Scientist: The target is cytochrome C from a Pseudomonadota bacterium: MRAASILFALGFGLAAADATAAAPPQFNYILHCQGCHLADGQATPGKIPPLVGAGRFLSVEGGRQFLVRVPGVSLSIIPDDELAELMNWMLYRFSAEDMPADFEPYTAEEVGRYRQDPLVEVETVRAGMLGEYEEL

The starting nanobody, numbered straight along its chain, is: QVQLQESGGGLVQAGGSLRLSCAASGITVNSNTVAWYRQTPGKQRERIAIIIPGGLIHYVDSVKGRFTISRDDAKNTMYLQMNSLIPEDTAVYYCNLFYSSPERSGLFWGRGTQVTVSS

The two are predicted to dock like this:
Amino acid sequence: MRAASILFALGFGLAAADATAAAPPQFNYILHCQGCHLADGQATPGKIPPLVGAGRFLSVEGGRQFLVRVPGVSLSIIPDDELAELMNWMLYRFSAEDMPADFEPYTAEEVGRYRQDPLVEVETVRAGMLGEYEEL
Amino acid sequence: QVQLQESGGGLVQAGGSLRLSCAASGITVNSNTVAWYRQTPGKQRERIAIIIPGGLIHYVDSVKGRFTISRDDAKNTMYLQMNSLIPEDTAVYYCNLFYSSPERSGLFWGRGTQVTVSS
């Protein structure tokens, strides 16, 4: 009975909690996105585009890459695995009605590739993609 | 009008050190996002170090503990101190600056500087 008590106390209490936990998407949204997009995914009209309706870009060629290449996303300090979870969370939170039925969730490997190429001409590219979407 | 100019690249022995500089003109480095990227031939450019507004810093694992990103407001210059260099660090290094405000934004790249680490 004495050996089980010692191993039980040391083995359970300390090992699991700290080593591998990824920050939840909502926590990362509050820290890195909410200052510009607010709690409801809105933005400053004419200056900062809204997250509401962002799922529309997933139906347009290059749109999946575009959503990650936006400098607010690509230049964040969020690790790739957490950024993938954040992208998936934001899309369903703010744009669920626009999501393609066959949407494949973002992966860490995928966002890690796209984010290396931050987009210079965001407004021009965004307007072009929304034009393509409207013609579907 | 906005220009970023890298310097300090060159040949160095494995285990050596280099300091890269990136001088900015037409825009301030202070309070903006500044980063270093590198690119090996045949591979995509990768971000290796970044400072965001508020002064938070992030490094990729392959350089953490060996490289230090910094900036000097008086000289309007960002730096990458590179210690304990290994042949895998051989690449073209680019500085990058992102300015963002509610009124406007801009993303700027330097021309790149070659770093070659010999064994």

Colleague: All structures and binding effects here are predicted by computer, not measured in a laboratory.

Scientist: How does L107F, in the nanobody's CDR3, fare?

Colleague: It ranks far lower than the start. The leucine lies against the target's P118 and V120, whereas with phenylalanine no reliable binding pose emerges. A rigid ring may be too bulky for that spot.

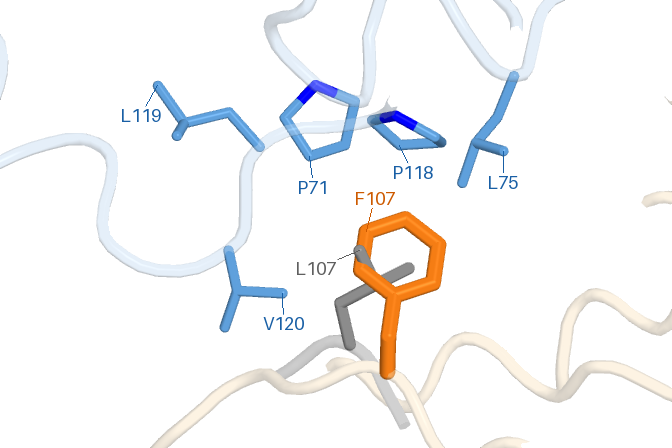
L107F beside the target's P118 and V120, with the old side chain gray, the new one orange and target residues blue. Each close-up shows one of several predicted models, with close polar atoms joined by dashes; the text follows the consensus of the predictions, so the two can differ.

Scientist: What about I50Y in CDR2 together with N96D in CDR3?

Colleague: That candidate also ranks far lower, and its pose is uncertain. Binder I50 rests on the target's L75, which N96 only grazes. A large ring or a negative charge could each be awkward beside that leucine, but the pair doesn't separate them.

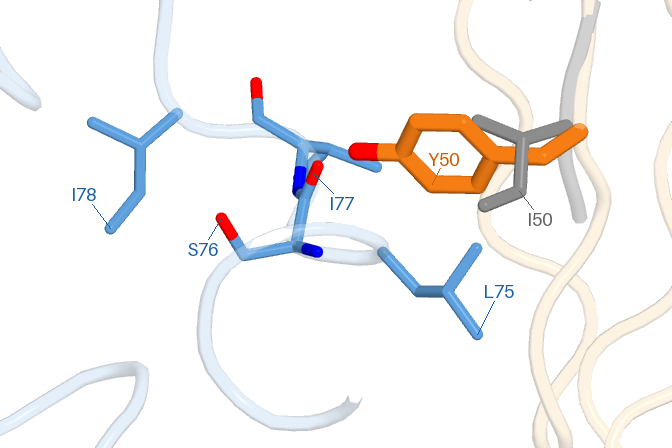
I50Y near the target's L75 and I77, with the variant overlaid on the earlier pose.

Scientist: And a smaller side chain at 107, with L107V?

Colleague: The ranking is about level, so the start remains the incumbent. Valine keeps the target's V120 and trades P118 for P71. This position appears to accept a modest aliphatic group more readily than a ring.

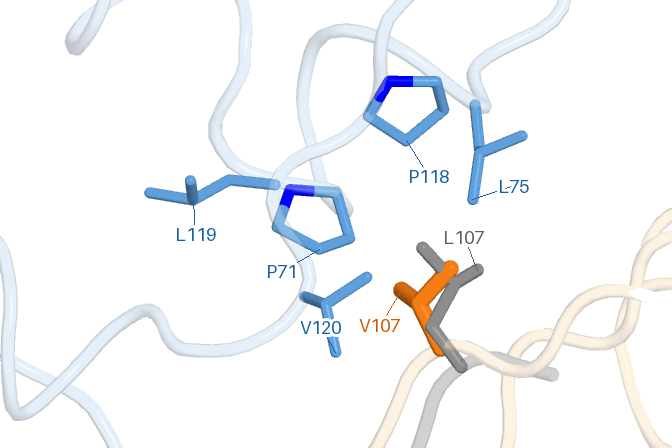
L107V with the target's P71, P118 and V120.

Scientist: What does G106R do, next door in CDR3?

Colleague: It ranks higher and becomes the incumbent. Glycine has no lasting contact, while arginine lies along the target's V120. Binder L107 gains a backbone-to-backbone hydrogen bond with V120 and binder P102 reaches the target's K47, though framework Y37 loses the target's Q116. The arginine may help seat the whole loop.

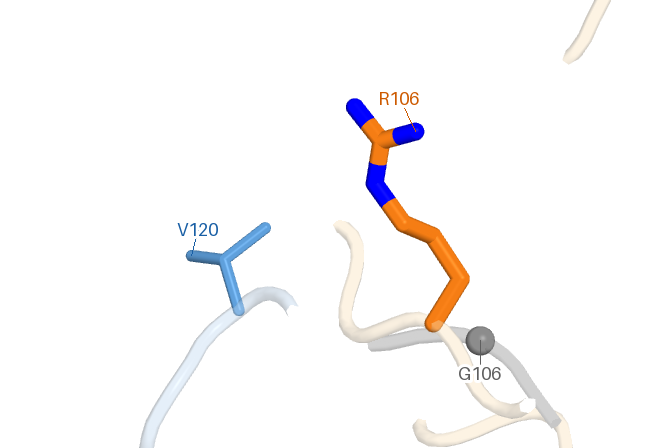
G106R next to the target's V120.

Scientist: Suppose we combine L56V in CDR2 with R106E.

Colleague: The result ranks far lower than the incumbent. Valine still touches the target's I77, but glutamate lets go of V120, and L107's backbone bond disappears. Binder Y37 picks up the target's L75 and P118, evidently without making up the difference. I suspect the charge reversal, close to the target's acidic E121, though it isn't isolated.

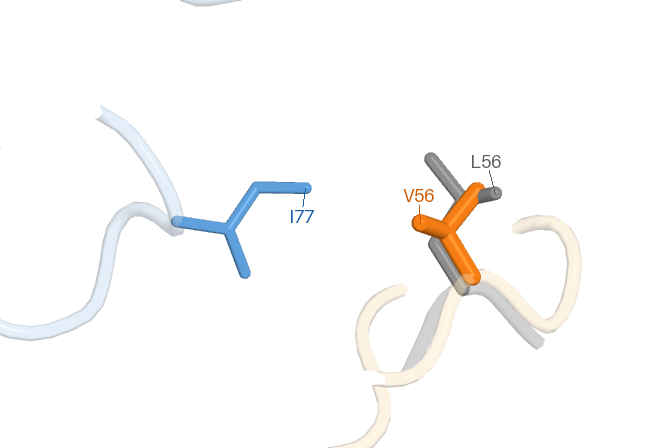
L56V beside the target's I77.

Scientist: How about T33R, in CDR1?

Colleague: Far lower, with no dependable pose. The threonine just brushes the target's L75, so a long, charged side chain may crowd that hydrophobic area. Even a position with little contact can be hard to change.

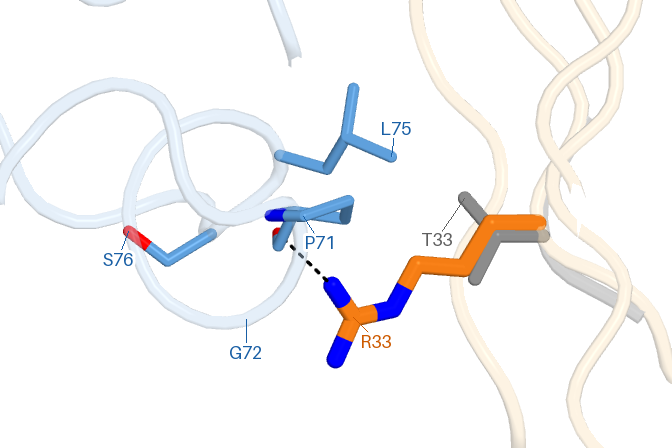
T33R near the target's P71, L75 and S76.

Scientist: Where does I50D with P102R land?

Colleague: It ranks far lower, again without a trustworthy pose. Aspartate puts a charge where isoleucine covers the target's L75, and arginine brings positive charge to where proline meets the target's K47. Either could be responsible.

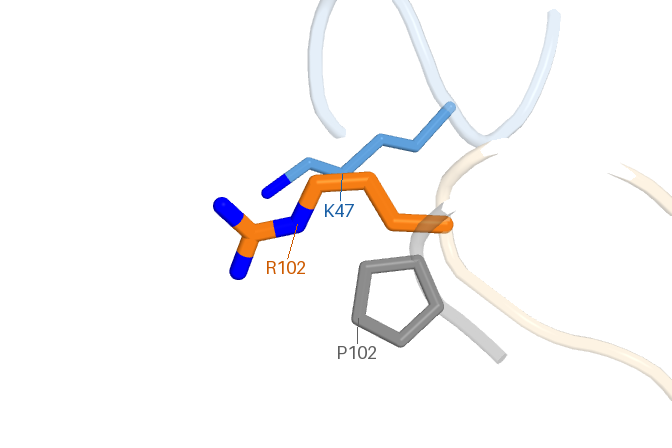
P102R by the target's K47, with the variant overlaid on the earlier pose.

Scientist: What happens with F98Y, in CDR3?

Colleague: The ranking hardly moves, and the incumbent stays. Both rings sit on the target's P71 and L75, so the added hydroxyl seems tolerated without adding anything. Binder R106 shifts from the target's V120 to E121.

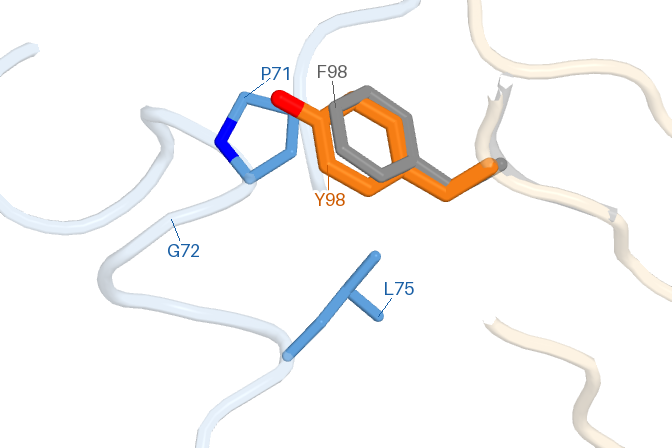
F98Y with the target's P71, G72 and L75.

Scientist: And H58I in CDR2, paired with R106M?

Colleague: This one ranks lower. Isoleucine meets the target's I77 just as histidine does, but methionine fails to hold V120. L107's backbone bond goes, along with P102's contact with K47 and a hydrogen bond from framework R47 to the target's L75 backbone. A long side chain alone may not be enough at 106, though the swap at 58 could contribute.

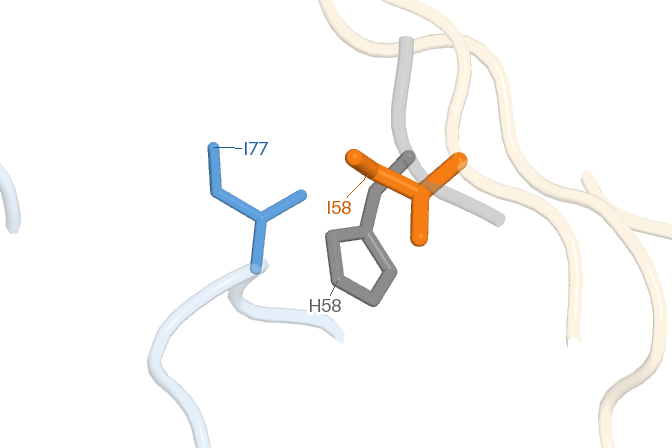
H58I against the target's I77.

Scientist: What comes of P53F in CDR2 plus P102G?

Colleague: The pair ranks higher, giving a new incumbent. Neither residue at 53 makes steady contact with the target. Glycine at 102 nearly leaves the target's K47, but binder E103 now settles against G46 and K47, while binder L56 loses I77. Replacing a rigid proline may let CDR3 rearrange, although an indirect effect of F53 is also possible.

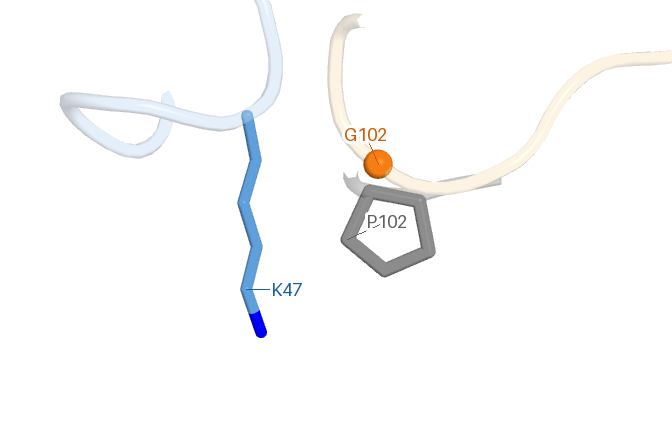
P102G near the target's K47.

Scientist: How do E103D and R104Y do together in that loop?

Colleague: They rank about even with the incumbent, which stays. The shorter aspartate still touches the target's K47 but loses G46 and the backbone-to-backbone bond with K47. Tyrosine gives up the hydrogen bond that R104's backbone makes to the target's E123. The contacts don't explain why these losses cost so little.

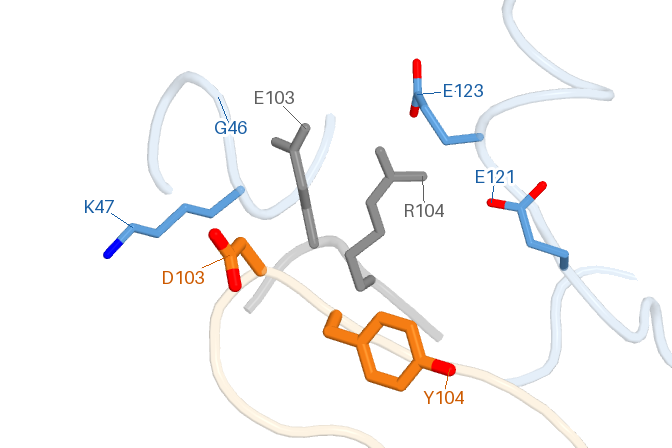
E103D and R104Y with the target's G46, K47 and E123.

Scientist: What about the neighboring swap, S105R?

Colleague: It ranks lower. Serine bonds to the target's E123 through its backbone, whereas arginine forms a salt bridge there and lies against V120 and V122. Binder L56 also regains I77. However, E103 loses its packing on G46 and K47, and binder R47 loses its bond to L75. The local gain seems to come at the expense of the fit elsewhere.

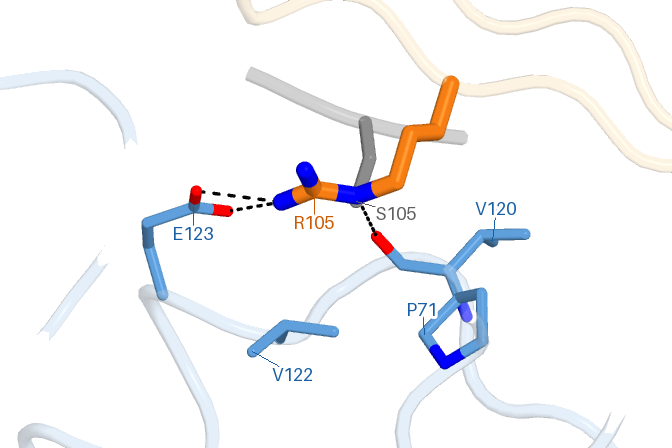
S105R among the target's V120, V122 and E123.

Scientist: Take H58V with R106A.

Colleague: That ranks far lower. Valine preserves the contact with the target's I77, but alanine has no hold on V120, and L107's backbone bond is lost again. Binder Y37 and L56 gain contacts with P118 and I77, to no apparent benefit. Every replacement of R106 comes with a second swap, but the recurring loss points toward the arginine.

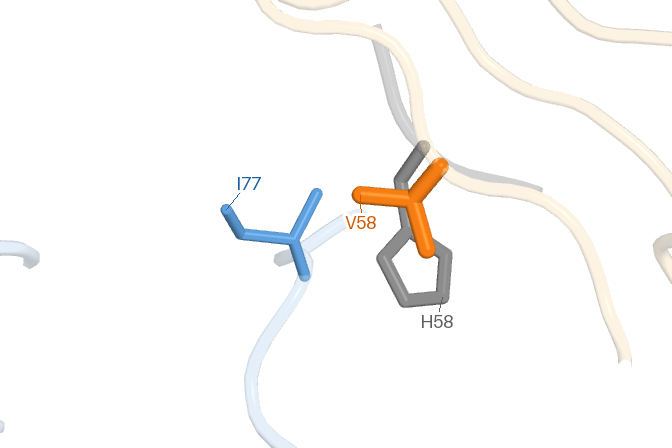
H58V beside the target's I77.

Scientist: And if E103D is paired with R104N?

Colleague: Then the candidate ranks lower. Aspartate again keeps the target's K47 without G46 or the backbone bond, and now sits near the like-charged E123. Asparagine only skims E123, losing the backbone bond there. Since E103D holds level alongside tyrosine, the residue at 104 matters, perhaps by steering the aspartate toward or away from that repulsion.

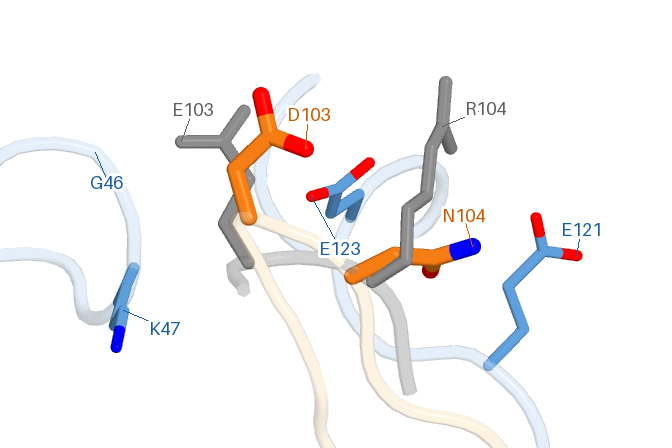
E103D and R104N with the target's G46, K47 and E123.

Scientist: What is the outcome for N96M with F98W?

Colleague: It ranks higher and takes over as the incumbent. Methionine reaches the target's L75, where asparagine has no steady contact, and tryptophan adds G72 to the P71 and L75 that phenylalanine covers. Binder L56, S105 and L107 also gain I77, V122 and L119, respectively. Fuller coverage of a nonpolar patch is a plausible reason, but neither swap can be credited alone.

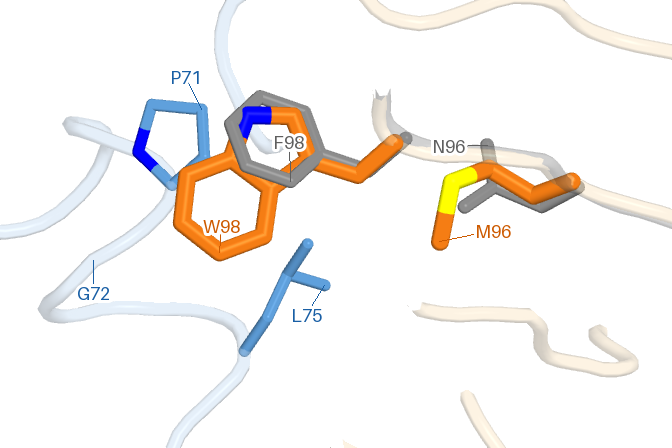
N96M and F98W with the target's P71, G72 and L75.

Scientist: Does I52L, in CDR2, make a difference?

Colleague: Very little to the ranking, so it isn't kept. Isoleucine rests on the target's I77, while leucine only lightly touches I77 and L75. Close packing from this position may be dispensable, since binder L56 and H58 also meet I77.

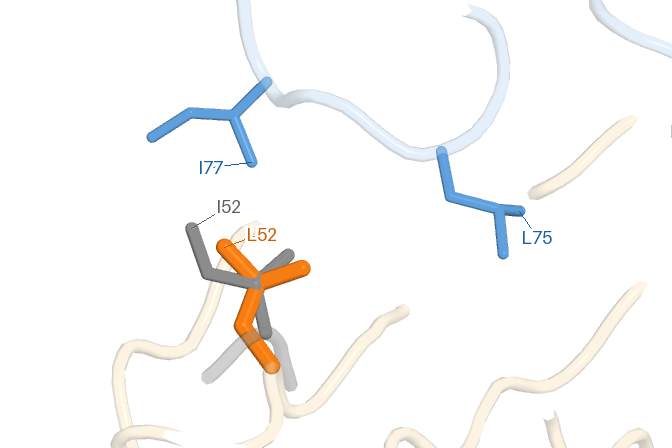
I52L near the target's L75 and I77.

Scientist: How about L56K combined with L107V?

Colleague: It ranks much the same, leaving the incumbent in place. Lysine still lies against the target's I77, presumably through its hydrocarbon stem. Valine again exchanges P118 for P71 while keeping L119, V120 and the backbone bond. Binder S105 loses V122, at no evident cost.

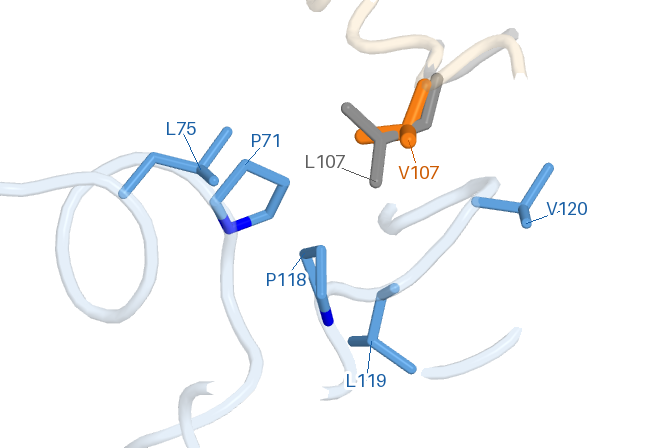
L107V with the target's P71, P118, L119 and V120.

Scientist: And S101T, in CDR3?

Colleague: The ranking is essentially unchanged, so serine stays. Neither side chain has steady contact with the target, which fits an extra methyl mattering little. Binder S105's backbone gains a hydrogen bond to the target's E123 without lifting the candidate.

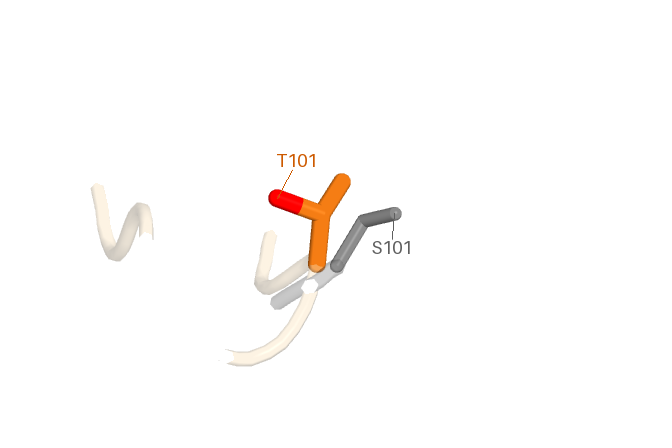
S101T, with no target residue close enough to be drawn.

Scientist: Which design comes out on top overall?

Colleague: The one carrying P53F, N96M, F98W, P102G and G106R. It ranks far higher than the start, and its interface is predicted with confidence. Its sequence is: QVQLQESGGGLVQAGGSLRLSCAASGITVNSNTVAWYRQTPGKQRERIAIIIFGGLIHYVDSVKGRFTISRDDAKNTMYLQMNSLIPEDTAVYYCMLWYSSGERSRLFWGRGTQVTVSS

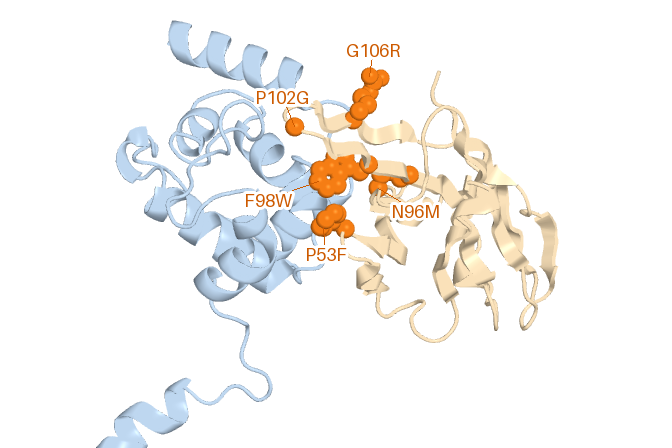
The whole final complex, with the target pale blue, the binder pale orange and the side chains that differ from the start as orange spheres.

Scientist: So what does this target want from a binder?

Colleague: The predictions favor nonpolar coverage of the target's P71, G72 and L75, supplied by binder I50, M96 and the aromatic W98. The target's neighboring I77 is met by binder I52, L56 and H58, and there seems to be more latitude there, with leucine tolerated at 52 and lysine at 56.

Along the target's P118 to V122, they favor arginine at binder position 106 and a modest aliphatic residue, leucine or valine, at 107, whose backbone bonds to V120. Binder S105 and framework W109 flank these. Glycine at 102, introduced alongside F53, goes with E103 lying against the target's G46 and K47.

The framework contributes too, although no swap tests it. Binder R47 hydrogen-bonds to the target's backbone from S74 to S76, despite the like-charged R115 nearby, and binder Q44 bonds to the backbone of R113.

The predictions disfavor phenylalanine at binder position 107 and arginine at 33 or 105, even where a salt bridge forms. With less certainty, because the swaps come in pairs, they argue against replacing R106, putting tyrosine or aspartate at 50, or combining D103 with N104. Above all, they favor new contacts that leave the backbone hydrogen bonds and the rest of the CDR3 fit intact.